User: The target is Virion morphogenesis protein: MAANFDANIQRNREQNMDIDEFKNYLKALPEKILSTAPAIVSETAVEYYKERFAVKGFDGSPWIPGRPKKSGSLLVQSGNLMNSIRPAYVGPDKVVISAGNAQVPYAQVHNEGFEGDVAIQSYVRSTKGKANKKKADAGDAPGTVKAHTRHMNIPKRQFMGYSRDMADRIKKRLDEAIDGIL
The starting minibinder is: MSEESNPANRRQISAEEIEAFFAKLKDRWKELRRELDKESSVKEFFIELAILREMFSAAAEAIE

Structure prediction before any mutation:
Amino acid sequence: MAANFDANIQRNREQNMDIDEFKNYLKALPEKILSTAPAIVSETAVEYYKERFAVKGFDGSPWIPGRPKKSGSLLVQSGNLMNSIRPAYVGPDKVVISAGNAQVPYAQVHNEGFEGDVAIQSYVRSTKGKANKKKADAGDAPGTVKAHTRHMNIPKRQFMGYSRDMADRIKKRLDEAIDGIL
Amino acid sequence: MSEESNPANRRQISAEEIEAFFAKLKDRWKELRRELDKESSVKEFFIELAILREMFSAAAEAIE
Repeated sequence: MAANFDANIQRNREQNMDIDEFKNYLKALPEKILSTAPAIVSETAVEYYKERFAVKGFDGSPWIPGRPKKSGSLLVQSGNLMNSIRPAYVGPDKVVISAGNAQVPYAQVHNEGFEGDVAIQSYVRSTKGKANKKKADAGDAPGTVKAHTRHMNIPKRQFMGYSRDMADRIKKRLDEAIDGIL
Repeated sequence: MSEESNPANRRQISAEEIEAFFAKLKDRWKELRRELDKESSVKEFFIELAILREMFSAAAEAIE
């Protein structure tokens, strides 16, 4: 009969051990914890940051309420940003969480807020089905819109960053995991 | 007489002694955590884990 060995699964708390075997078990425990802890940090951070969208606040500071009647796509925009939150790096020395992607390029702007002018590059409007030649600028091809400035005002709605609450949750979950491994 | 390699001569540690050992380690680790929490940050989690590694290694080395 082949040895069916599950020695690494768990300690039997009712059994005596050879002292050399116990020493080896003790030496292996930190590595088990270290192989598990970065995942706990990463998963807890992602969970915590996504929860900000339901709580609508960060670290005790509530977000500014939205405009109910002008937020027809609010859930889609919030869902895309929230779902873009993911682990970017998970290793034994650090965890990095990122937000944003090609579909949500404005994550930092929402997290930090922005008020100011933004340069808009020159572009050509679609002329299919439209006759805007009389409004076209002189010297440009018909349907060309010159470079210009647009004023933006995006309120701060922090969902990522340092948080004492998140740190406490991570520490609590690490403590619980270590206690269960011991 | 040379070294004994007979498994029957190996020292045992009882289940009760093992549980007492882990109870002491858990208490000490919680105390270290409280000291480190004074300047808590995300970086500190990985420092605490490195300290945990050293604590368990030292405890294993202390067993005769």

Expert: Every structure and change in binding here is a prediction, not a measurement.

User: What is the net effect on binding of the binder edits R11W, S14R, F46Q and I63E?

Expert: A large predicted loss, with no reliable pose. Binder I63 originally rests against target I19, F22 and K23, and binder F46 against target P92 through V95. Polar replacements probably suit these patches poorly.

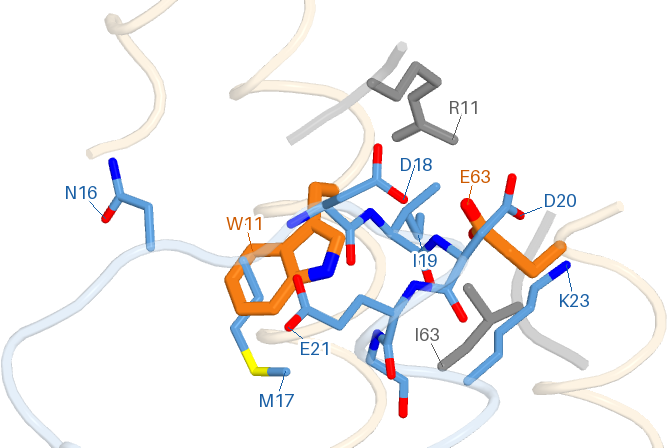
I63E and R11W are overlaid on the earlier pose near target I19, F22 and K23, with old side chains gray, new ones orange and target residues blue. Dashes in these pictures mark polar contacts in a single prediction; some don't hold up in repeat predictions, and the text doesn't count them.

User: Any binding benefit from R11L, R53K, F56W and E61D?

Expert: None. They are a major predicted liability, leaving the binder's placement uncertain. Shortening binder R53 and E61 may strain their salt bridges to target E31 and K27, while tryptophan may crowd target L29, P30 and L182.

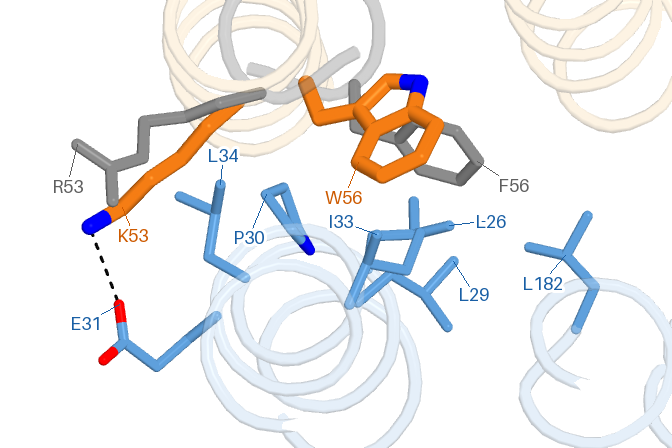
F56W and R53K appear with target L29, P30, E31 and L182.

User: Are I13Y, I18V, I63V and E64R tolerated without loss of affinity?

Expert: No, predicted affinity falls sharply, and no convincing complex emerges. All three binder isoleucines touch target F22, so a bulky tyrosine and two shorter valines could spoil the fit around that ring.

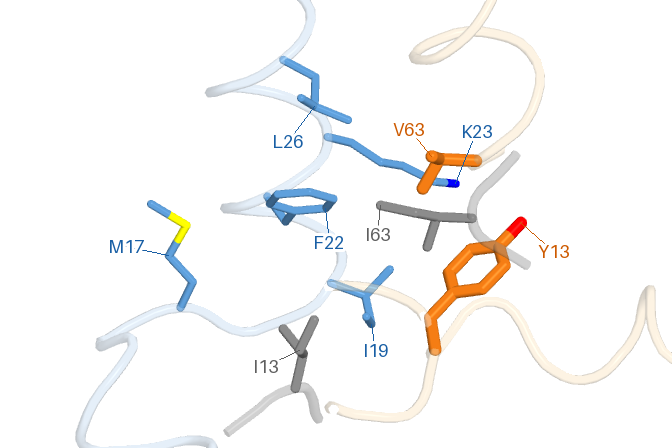
I63V and I13Y appear with target M17, I19 and F22.

User: Is binding lost with S14V and D37V?

Expert: Yes, modelled binding declines steeply, with no dependable pose. Binder S14 only grazes target N16, but binder D37 forms a salt bridge with target K171. Valine cannot supply that charge, which may contribute.

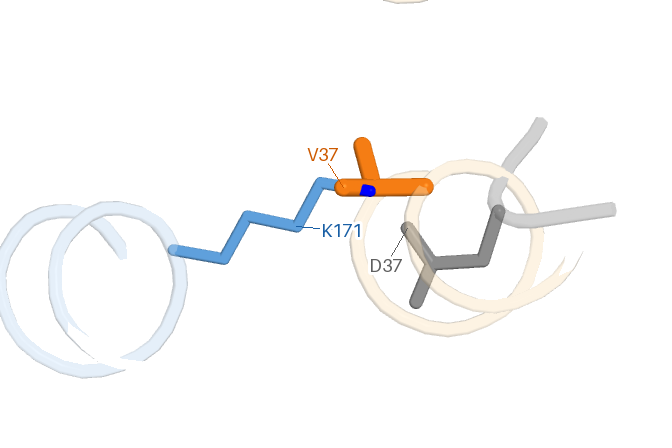
D37V is overlaid on the earlier pose beside target K171.

User: What is the net effect of E19Y, K26N, W29F and I63D?

Expert: A large computed loss, with the new contacts unresolved. The edits remove binder E19's salt bridges to target R11 and R13, and binder K26's to target D179. Aspartate is also a likely mismatch for nonpolar target I19 and F22.

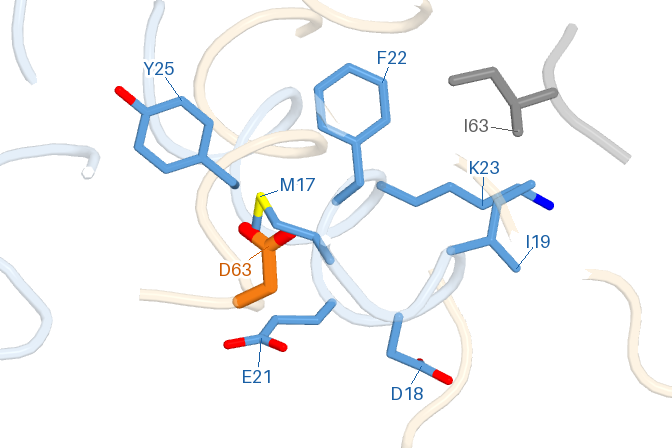
I63D is overlaid on the earlier pose near target I19, F22 and K23.

User: Any benefit from R33K and F56A?

Expert: None. This design is predicted to bind worse, without a clear pose. Alanine removes the ring lying against target L29, P30 and L182, and lysine may not reproduce binder R33's pairing with target D175.

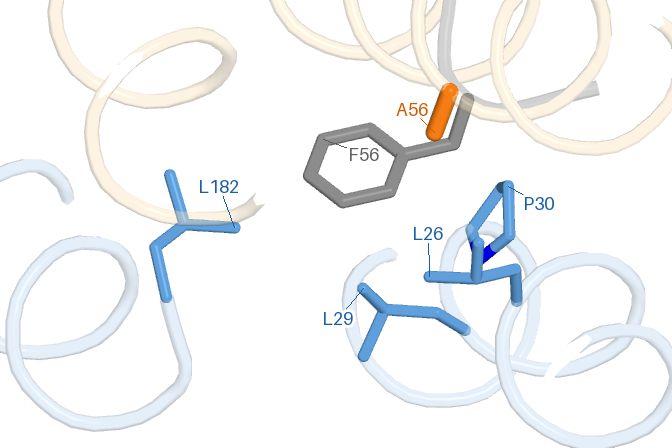
F56A appears with target L26, L29, P30 and L182.

User: Are R11W, E19K, F22L and K26Y tolerated?

Expert: No, much of the predicted affinity is lost, along with any reliable pose. Leucine may underfill binder F22's site among target F22, Y25, L26, L29 and L182. E19K also reverses a charge facing target R11 and R13.

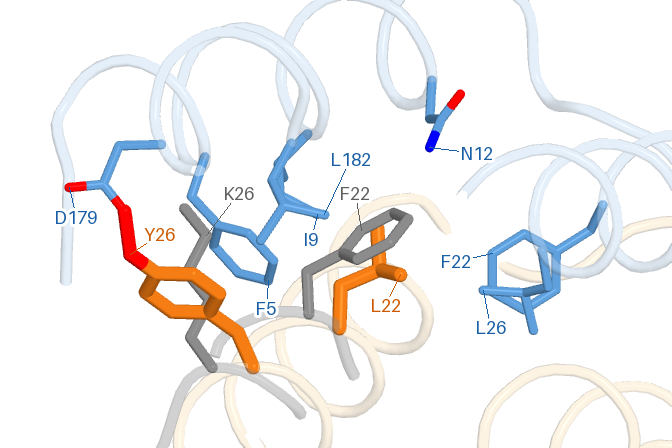
F22L and K26Y appear with target F22, L26, D179 and L182.

User: Is binding lost with F21W and I63S?

Expert: Yes, predicted binding declines, and the placement becomes doubtful. Tryptophan adds bulk where binder F21 meets target F22 and L26, while serine probably covers target I19 and F22 less well than isoleucine.

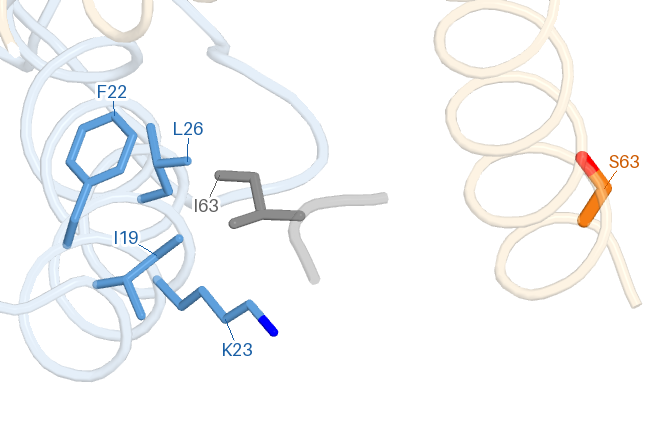
I63S is overlaid on the earlier pose near target I19, F22 and K23.

User: What is the net effect of L52A and E61P?

Expert: A net predicted loss, with no trustworthy pose. Alanine may fall short of target I33 and I178, which binder L52 reaches. Proline removes the salt bridge to target K27 and may distort the end of the binder's second helix.

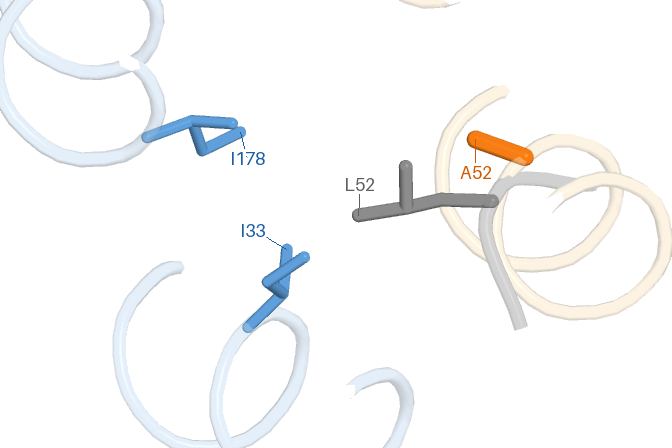
L52A appears with target I33 and I178.

User: Any benefit from I18M and F21T?

Expert: Yes, a predicted benefit, and this design replaces the start as the running best. In the binder's first helix, M18 keeps target M17 and F22 but loses target R11, while binder T21 keeps target F22 but loses L26. Binder A60 gains target K23. These contacts do not readily explain the improvement.

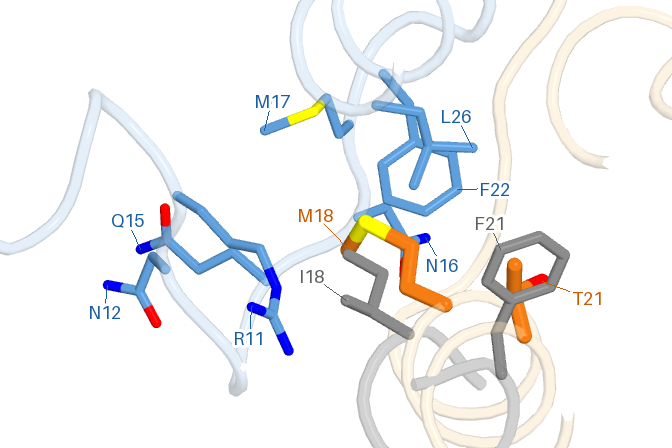
I18M and F21T appear with target R11, M17, F22 and L26.

User: Are R10Y, Q12E, S41A and F46M tolerated?

Expert: No, computed affinity drops greatly, and the pose is uncertain. The three binder loop residues have little target contact beforehand. Losing binder F46's ring against target P92 and D93 may matter, though this design does not isolate it.

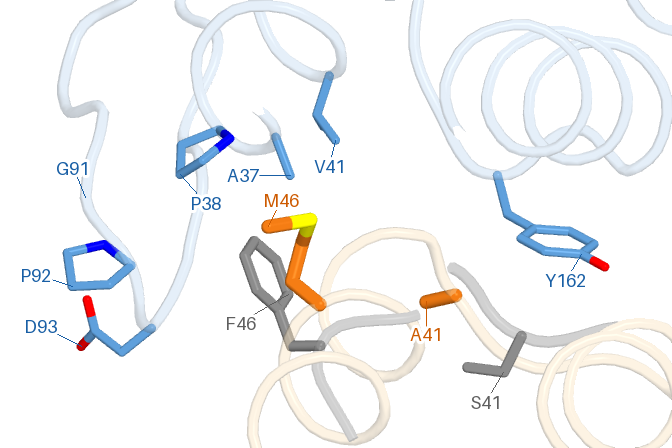
F46M and S41A appear with target P92, D93 and Y162.

User: Is binding lost with I13N, F22G, R33Y and V42L?

Expert: Yes, predicted binding declines severely, with no credible complex. Glycine strips the binder's ring from target F22, Y25, L26, L29 and L182, and may loosen the first helix. R33Y also gives up the salt bridge to target D175.

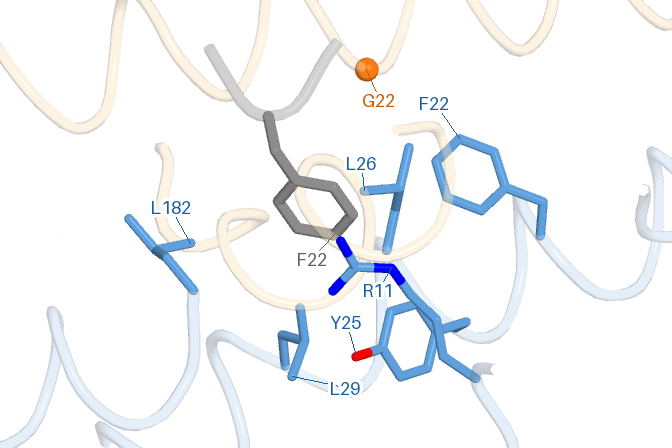
F22G is overlaid on the earlier pose among target F22, Y25, L26 and L182.

User: What is the net effect of adding K26R, F45M, F46Y and E64Q to the running best?

Expert: A net predicted gain, so all four carry forward. Binder R26 adds a hydrogen bond to the backbone of target L182. Binder M45 reaches target I170, K171 and L174, where phenylalanine touches only L174, perhaps because a flexible chain fits that helix better. Binder Y46 keeps a ring on target P92 and D93 and adds K94, while binder Q64 stays peripheral. No single edit can take the credit.

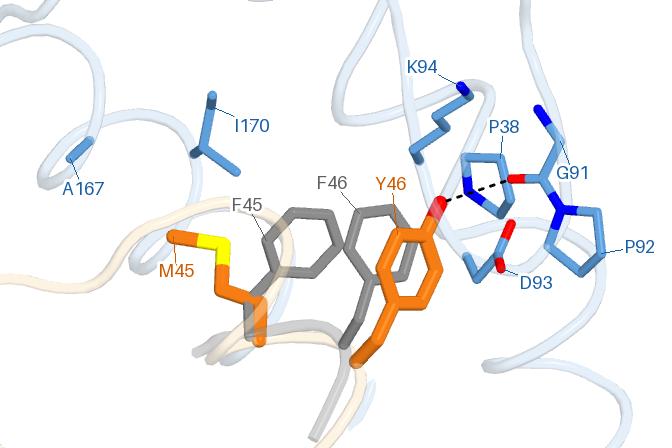
F46Y and F45M appear with target P92, D93, K94 and I170.

User: Any benefit from L25M, R33Q, L49I and F56L?

Expert: None. They are a serious predicted liability. Binder F56 spans target L26, L29, P30, I181 and L182, but leucine retains only P30. Binder I49 loses target L34, and binder Q33 trades the salt bridge with target D175 for hydrogen bonds. Binder M25's closer contact with target L182 apparently cannot compensate.

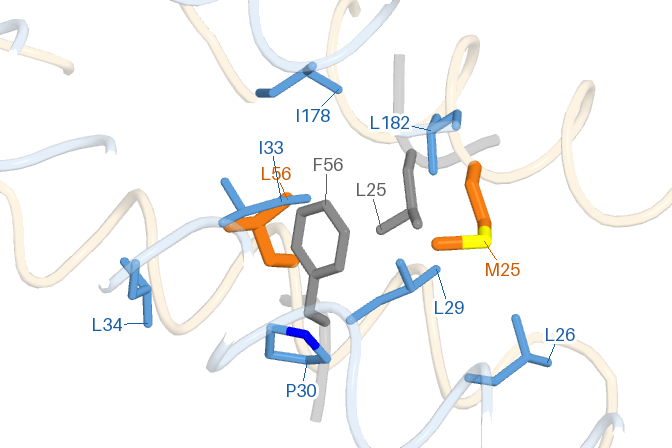
F56L and L25M appear near target L26, P30 and L182, with the old binder overlaid on the new pose.

User: Are I13P, W29K, E39A and A50Y tolerated?

Expert: Yes, and predicted affinity even improves, making this the running best. Binder K29 keeps tryptophan's contact with target I178 and hydrogen-bonds to the backbones of target I178, D179 and I181, plausibly because a helix end offers free carbonyls. Binder Y50, at a previously idle position, meets target L34 and bonds to the backbone of target P92. Binder A39's backbone bonds to target K171. Proline gives up the backbone bond to target M17 but lies against D18, I19 and F22. The gain belongs to the set.

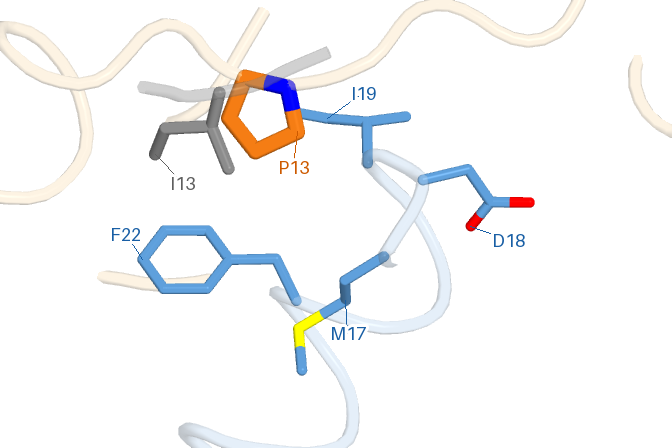
I13P appears with target M17, D18, I19 and F22.

User: Is binding lost with E19Q, F22M, L52A and F56L?

Expert: Yes, modelled binding declines sharply, leaving no settled pose. Binder E19 has no lasting contact by now, and binder L52 touches only target P30. Removing both rings around target L26 and L182 seems the likelier cause.

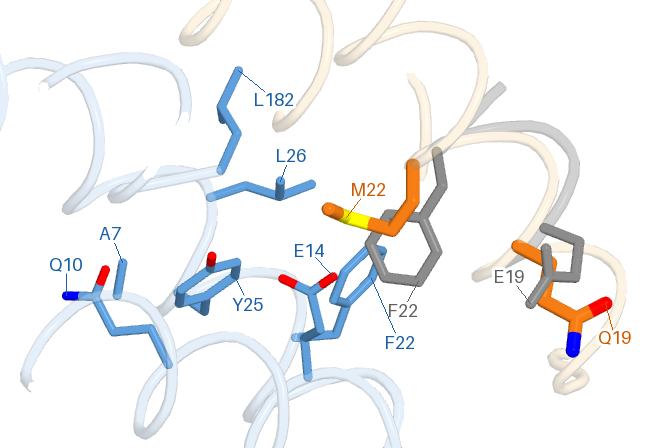
F22M and E19Q appear with target F22, Y25, L26 and L182.

User: What is the net effect of F22E and A39N?

Expert: A large predicted loss, with the new contacts unresolved. Glutamate brings charge to the hydrophobic patch of target F22, Y25, L26 and L182. That probably matters more than replacing binder A39, which bonds to target K171 through its backbone.

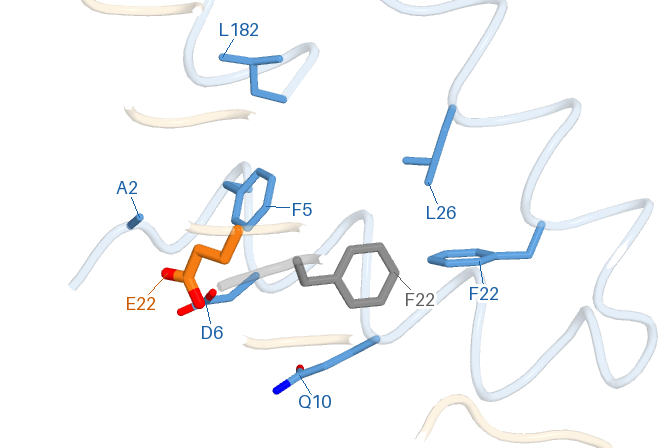
F22E appears with target F22, L26 and L182.

User: Which design is best overall, and what does this target want?

Expert: The best carries I13P, I18M, F21T, K26R, W29K, E39A, F45M, F46Y, A50Y and E64Q. It is predicted to bind far better than the start, with a confidently modelled interface.

Its sequence is: MSEESNPANRRQPSAEEMEATFAKLRDRKKELRRELDKASSVKEMYIELYILREMFSAAAEAIQ

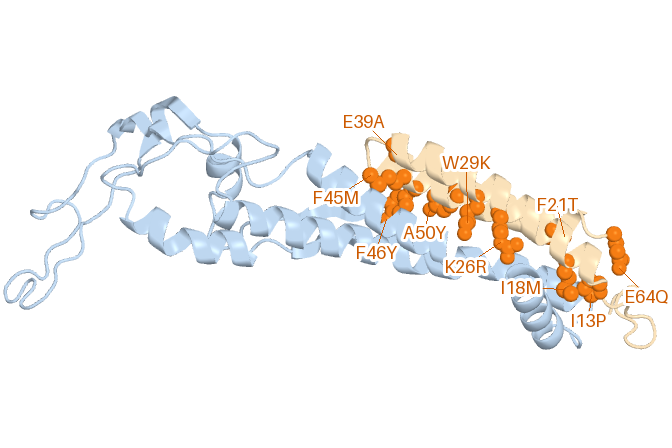
The final complex shows the target pale blue, the binder pale orange and side chains differing from the start as orange spheres.

The predictions favor phenylalanines at binder positions 22 and 56, covering the hydrophobic surface around target L26 and L182, and isoleucine at binder 63 against target I19 and F22. They also favor flexible binder M45 beside target I170 and L174, and binder tyrosines 46 and 50 by the target's P92 loop.

Around this core, they favor positive binder residues at 26, 29 and 33, facing the target's C-terminal backbone, D175 and D179. Binder R10, R53 and E61 keep salt bridges to target D18, E31 and K27, respectively.

Because the edits come in groups, each preference is an inference. On that basis, avoid replacing binder F22 or F56, making binder I63 smaller or polar, removing the ring at binder 46, or dropping the charge that pairs with target D175.